# Shaping a nanobody against a mycobacterial HIT domain-containing protein

Target, a HIT domain-containing protein from Mycobacterium: MSESCVLCRTRDGGVPLPKVYKDDLVFAIDVPPDMPFYLGPVHFLVIPNKHVPSALYLTDDDAALAGRLFAVAAKLAREKGIANTGFRLVTNAGPDANQTVFHFHLHCIGGRKLRDEC

Starting nanobody, numbered sequentially along the chain: QVQLQESGGGLVQAGGSLRLSCAASGNIISRYPTGWYRQAPGKERELVASIYVRGSIGYADSVKGRFTISRDNAKNTVYLQMNSLKPEDTAVYYCAALDPKTGSLFDFLQGNVDYWGQGTQVTVSS

The two are predicted to dock like this:
Amino acid sequence: MSESCVLCRTRDGGVPLPKVYKDDLVFAIDVPPDMPFYLGPVHFLVIPNKHVPSALYLTDDDAALAGRLFAVAAKLAREKGIANTGFRLVTNAGPDANQTVFHFHLHCIGGRKLRDEC
Amino acid sequence: QVQLQESGGGLVQAGGSLRLSCAASGNIISRYPTGWYRQAPGKERELVASIYVRGSIGYADSVKGRFTISRDNAKNTVYLQMNSLKPEDTAVYYCAALDPKTGSLFDFLQGNVDYWGQGTQVTVSS
Repeated sequence: MSESCVLCRTRDGGVPLPKVYKDDLVFAIDVPPDMPFYLGPVHFLVIPNKHVPSALYLTDDDAALAGRLFAVAAKLAREKGIANTGFRLVTNAGPDANQTVFHFHLHCIGGRKLRDEC
Repeated sequence: QVQLQESGGGLVQAGGSLRLSCAASGNIISRYPTGWYRQAPGKERELVASIYVRGSIGYADSVKGRFTISRDNAKNTVYLQMNSLKPEDTAVYYCAALDPKTGSLFDFLQGNVDYWGQGTQVTVSS
């Protein structure tokens, strides 16, 4: 575990952000609506417990983890009422994608009409 | 110029209570995410309680159920009610705020914030 990684500290209860989901592979948090780069009205992150720097570092041995990330995103999307209206899943890898936190996280964004990508 | 000033620290017996106050110069408590960090000797500074502009609140697991953050926007003040204090809560407690125009959620959680108070010592004896 890296003590400098904010998402590892969030996993471990070391920061004041409630987890809205946790299991043996992943956890999830809501993005507070008053923070910059909030994309809501539904915006949450699904995050591996394992410190994986980005999608570039997932391997075939991570297949169960990768499946769990998407399954939990879908589960939470249903719970948050955006299953029928739709949602977008996004993960950023590297500087052209503006990655600033180097622990993989999967954004789930919905609850409104979303703009076209890129 | 925004300034933050903590008060209410002191020496208390284990199991006791203290209430910290953070008075802000300027009208920021209603507009900026605000939190309480603490730093124990030989440890890194940690964010233990946060209150966001729209009123959502978070606690680190180590203080959840014992500490309560609140604010009074009219007095431009944030509070930390600390109950059931343990020797492990001994630390300097800092009030801090992030300008949301320039910082991110992760900046706030990591302590990369715009404004810090000078700190107030809390000592919990057995």

All structures and effects here come from computation and interface scoring, not from experiment.

## Leu103 and Tyr106

What happens with leucine in place of the binder's Gly103 and tyrosine in place of its Phe106?

Prediction: Computed binding goes down, and the starting design remains the incumbent. Originally, Gly103 grazes the target's Pro36, while Phe106 rests against its Val6, Leu7 and Val101. A hydroxyl may suit that nonpolar patch poorly, but the mutant has no reliable placement, so either change could be responsible.

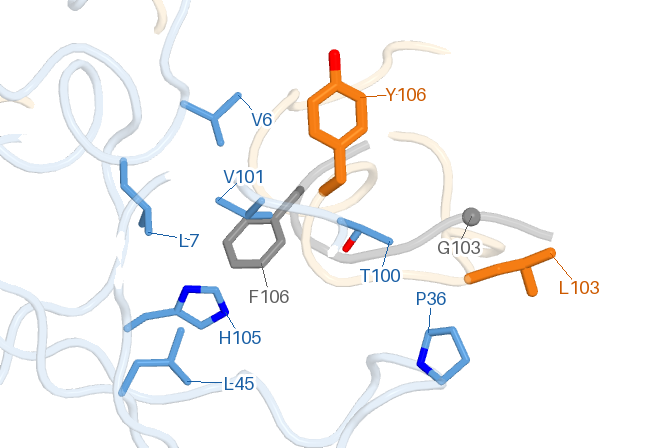
Leu103 and Tyr106 near target Val6, Leu7, Pro36 and Val101, with old side chains gray, new ones orange and target residues blue. Each close-up shows one of several predicted models, with close polar atoms joined by dashes; a bond that most other predictions lack is treated as absent in the text.

## Met98

How does methionine in place of Leu98, in CDR3, compare?

Prediction: The modelled interaction is essentially unchanged. Methionine settles against the target's Met35, which leucine only brushes, yet the closer contact earns nothing and is not kept.

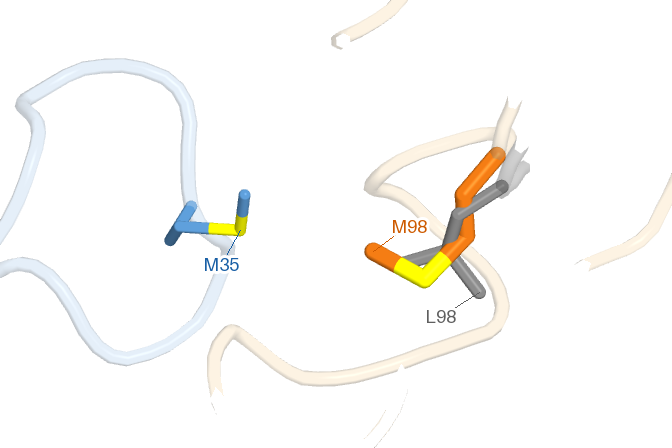
Met98 beside target Met35.

## Val52 and Ser106

What follows from valine in place of Tyr52 and serine in place of Phe106?

Prediction: Computed binding goes down sharply. In the incumbent, Tyr52 of CDR2 covers the target's Pro32, Asp34 and Met35, and Phe106 covers the nonpolar patch. Removing both rings may cost too much packing, though no dependable model of the mutant shows this.

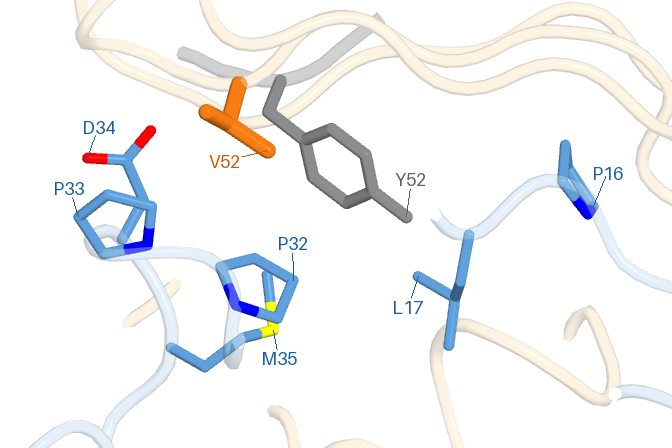
Val52 near target Pro32, Asp34 and Met35.

## Ala50 and Phe98

What about alanine in place of Ser50 and phenylalanine in place of Leu98?

Prediction: The two designs score about level, and the incumbent stays. Alanine still lies against the target's Pro16 but loses serine's hydrogen bond to its backbone. Phe98 only skims target Met35, as leucine does, and the binder's Leu105 gains target Phe37. The hydrogen bond seems dispensable here.

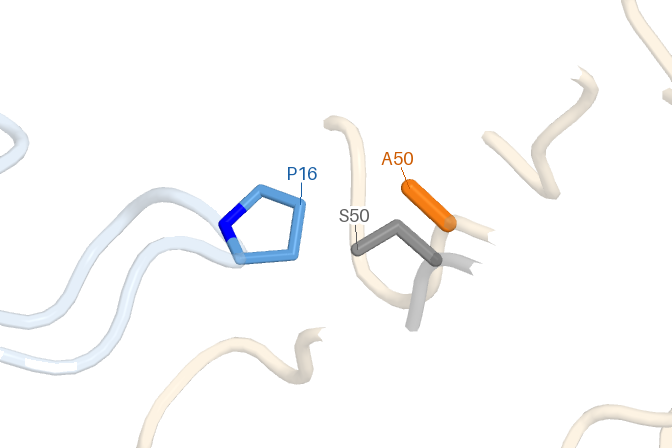
Ala50 beside target Pro16.

## His59 and Thr103

Where do histidine in place of Tyr59 and threonine in place of Gly103 lead?

Prediction: The mutant is inferior by the score and cannot be placed with confidence. Both original residues are peripheral, Tyr59 near the target's Val15 and Pro16, and Gly103 near its Pro36. Two weaker mutants now replace Gly103, hinting that CDR3 favors its flexibility, although neither isolates that change.

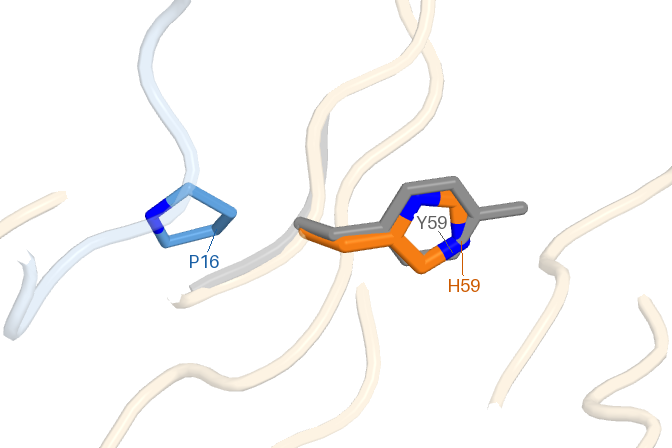
His59 near target Pro16.

## Thr100 and Leu110

Does CDR3 respond to threonine in place of Pro100 and leucine in place of Gln110?

Prediction: Computed binding holds roughly steady, so neither is adopted. Threonine adds a glancing touch on the target's Met35 to proline's light contacts with Asp34 and Pro36. Leucine keeps glutamine's contact with target Val6 and also reaches Arg9, without evident benefit.

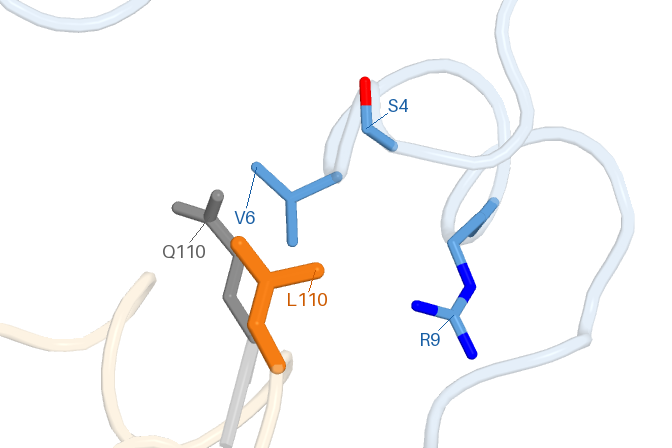
Leu110 near target Ser4, Val6 and Arg9.

## Gly52 and Asn104

What comes of glycine in place of Tyr52 and asparagine in place of Ser104?

Prediction: The modelled interaction gets stronger, making this mutant the incumbent. Glycine gives up the ring's packing and only brushes the target's Asp34 and Met35. Asn104 meets target Phe37, whereas serine grazes Met35 and Pro36.

The binder's Arg54 and Gly55 now hydrogen-bond through their backbones to target Asp34, while Ser50 loses its hydrogen bond and Val53 its packing. Removing the ring plausibly lets CDR2 settle around the aspartate, but the asparagine may share the credit.

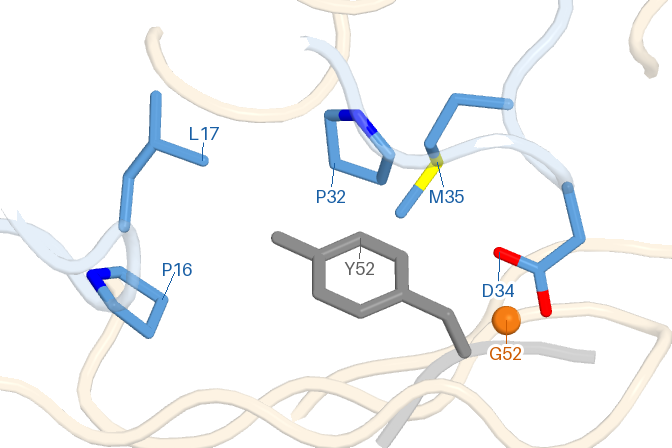
Gly52 near target Pro32, Asp34 and Met35.

## Pro53

What does proline in place of Val53 do on its own?

Prediction: Computed binding goes up, and the proline is carried forward. Like valine, it hardly meets the target's Asp34, but the binder shifts. Its Arg54 gains packing and a hydrogen bond to the backbone of target Pro33, and its Ser56 bonds to the backbone of target Asp34. The binder's own Pro33, Ala60 and Pro100 lose contacts. Proline restricts the backbone, and may hold CDR2 in a shape suited to the new bonds.

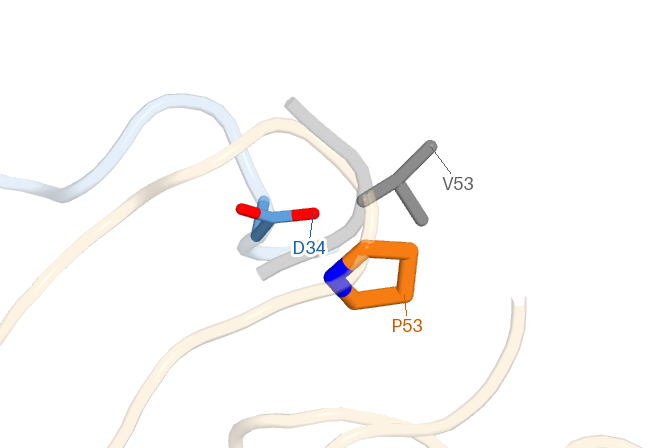
Pro53 near target Asp34.

## Asp52 and Tyr104

How does the binder fare with aspartate in place of Gly52 and tyrosine in place of Asn104?

Prediction: It is far inferior by the score, with no trustworthy position on the target. In the incumbent, Gly52 sits just off the target's Asp34, and Asn104 now rests on its Pro36. Either larger side chain could crowd this loop.

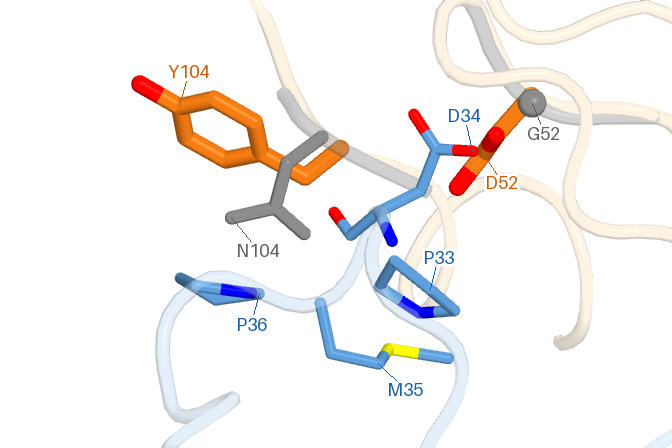
Asp52 and Tyr104, laid onto the incumbent's pose, near target Pro33, Asp34, Met35 and Pro36.

## Asn52 and Met104

And with asparagine in place of Gly52 and methionine in place of Asn104?

Prediction: The modelled interaction gets much weaker, and the placement is again uncertain. Asparagine is neutral, so repulsion from the target's Asp34 cannot explain both mutants. Lack of room there or beside target Pro36 could.

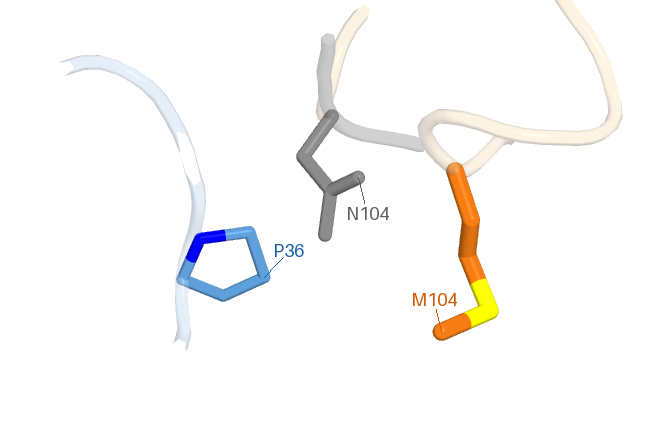
Met104, laid onto the incumbent's pose, near target Pro36.

## Asn55 and Met110

What is the effect of asparagine in place of Gly55 and methionine in place of Gln110?

Prediction: Computed binding goes down, so the incumbent stands. Asn55 preserves the backbone hydrogen bond to the target's Asp34, and Met110 preserves the packing on its Val6. These contacts leave the decline unexplained.

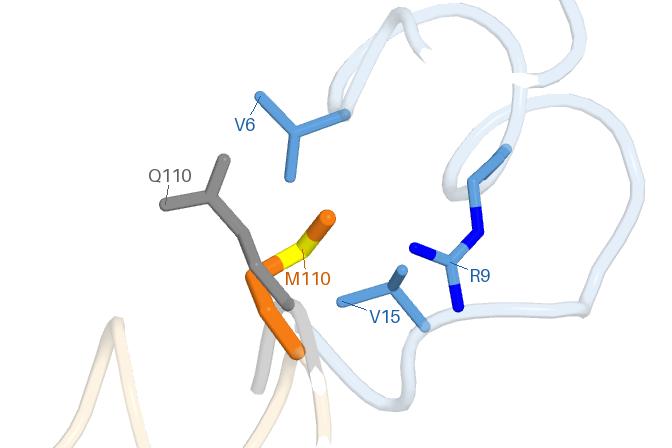
Met110 near target Val6, Arg9 and Val15.

## Ala105 and Arg112

What results from alanine in place of Leu105 and arginine in place of Asn112?

Prediction: This mutant is superior by the score and becomes the incumbent. Alanine keeps leucine's contact with the target's Asp34 but releases Met35. The binder's Leu109 takes up that methionine, and its Phe106 gains target Pro36. Trimming the leucine may let CDR3 fit more snugly. Position 112 has no lasting target contact before or after, though an indirect contribution remains possible.

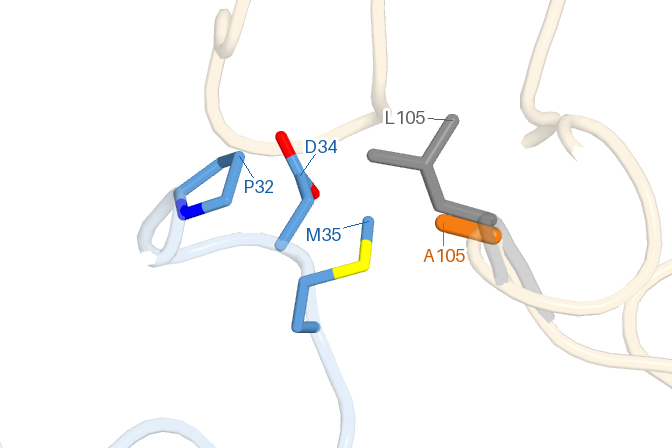
Ala105 near target Pro32, Asp34 and Met35.

## Asn56 and Trp59

How does CDR2 take asparagine in place of Ser56 and tryptophan in place of Tyr59?

Prediction: Computed binding goes down steeply, and no convincing complex emerges. The incumbent's Ser56 packs against the target's Asp34 and hydrogen-bonds to both its backbone and side chain, while Tyr59 merely skims target Pro16. Asparagine's longer reach might spoil that network, but the bulky tryptophan could also be responsible.

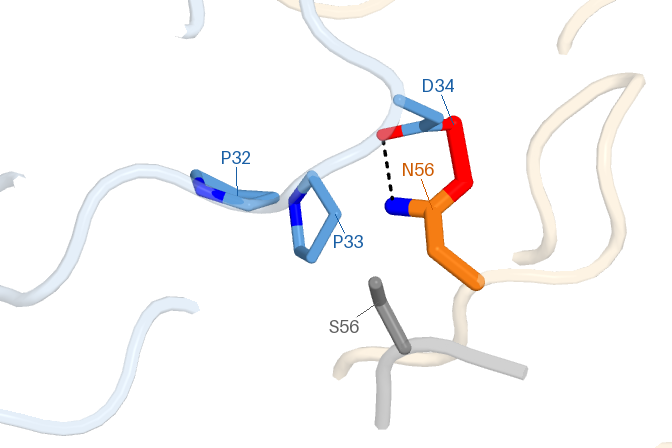
Asn56 near target Pro32, Pro33 and Asp34.

## Val52 and Ala58

What happens with valine in place of Gly52 and alanine in place of Gly58?

Prediction: The modelled interaction gets far weaker, leaving the binder's position unresolved. The glycines lie lightly against the target's Asp34 and Pro16, respectively. Every replacement of Gly52 fares badly, suggesting that the rearranged loop has little space there, although each comes with a second change.

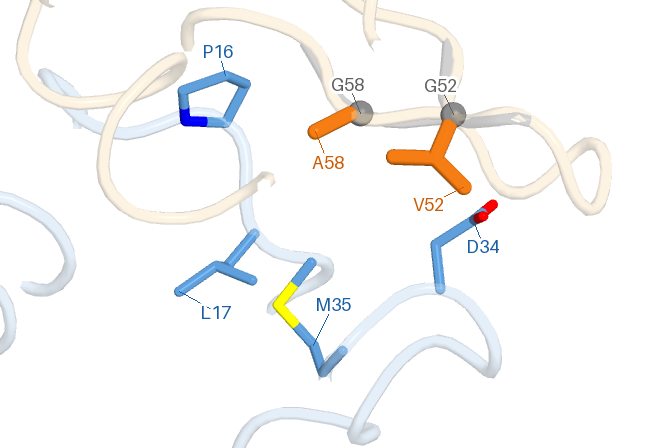
Val52 and Ala58, laid onto the incumbent's pose, near target Pro16, Leu17, Asp34 and Met35.

## Val50 and Val106

What about valine in place of Ser50 and valine in place of Phe106?

Prediction: The mutant is greatly inferior by the score and lacks a reliable fit. In the incumbent, Ser50 only grazes the target's Pro16, but Phe106 spans its Val6, Met35, Pro36, Phe37 and Val101. Valine is nonpolar but probably too short to bridge them, though the change at 50 may also matter.

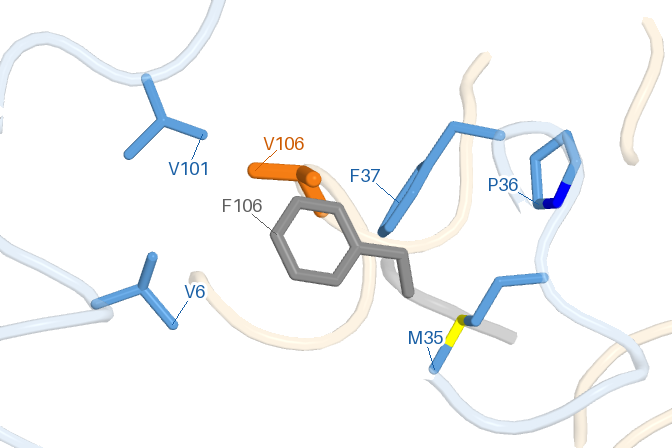
Val106 near target Val6, Met35, Pro36, Phe37 and Val101.

## Ser28 and Ile98

Where do serine in place of Ile28, in CDR1, and isoleucine in place of Leu98 leave the design?

Prediction: Computed binding goes up, and both changes are kept. Neither position holds a steady target contact before or after, so the contacts do not account for the gain.

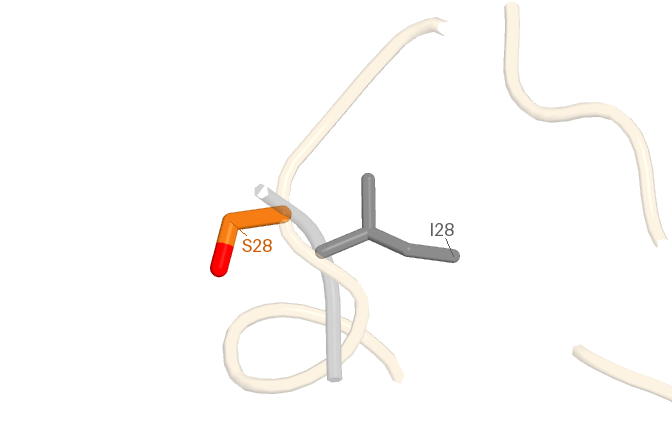
Ser28, with no target residue close enough to be drawn.

## The design and its target

The best design carries Ser28, Gly52, Pro53, Ile98, Asn104, Ala105 and Arg112. Its interface is confidently modelled, and its computed binding is far stronger than the starting design's.

Final sequence: QVQLQESGGGLVQAGGSLRLSCAASGNSISRYPTGWYRQAPGKERELVASIGPRGSIGYADSVKGRFTISRDNAKNTVYLQMNSLKPEDTAVYYCAAIDPKTGNAFDFLQGRVDYWGQGTQVTVSS

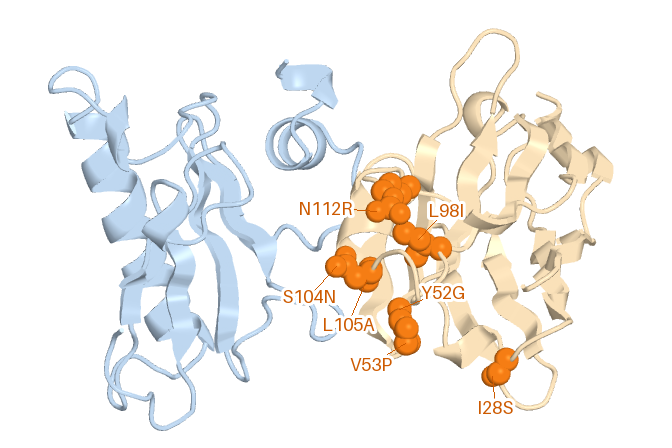
The final complex, target pale blue and binder pale orange, with side chains that differ from the start as orange spheres.

The predictions favor a CDR2 that surrounds the target's Asp34 with backbone hydrogen bonds from Arg54, Gly55 and Ser56. Serine's small hydroxyl adds to this network, and Arg54 also engages target Pro33. Glycine at 52 and proline at 53 appear to support that shape.

In CDR3, they favor the nonpolar ring of Phe106 across the target's hydrophobic patch, with Leu109 against target Pro16, Leu17 and Met35. Compact Asn104 and Ala105 meet target Pro36 and Asp34, and Gln110 contacts target Val6 and Arg9. In the framework, Leu47 covers target Pro16, while Asp61 bonds to the backbone of target Gly13 and forms a salt bridge with its Lys19.

The predictions caution against enlarging the binder's Gly52, Ser56, Gly103 or Asn104, or replacing Phe106, although all that evidence comes from paired changes.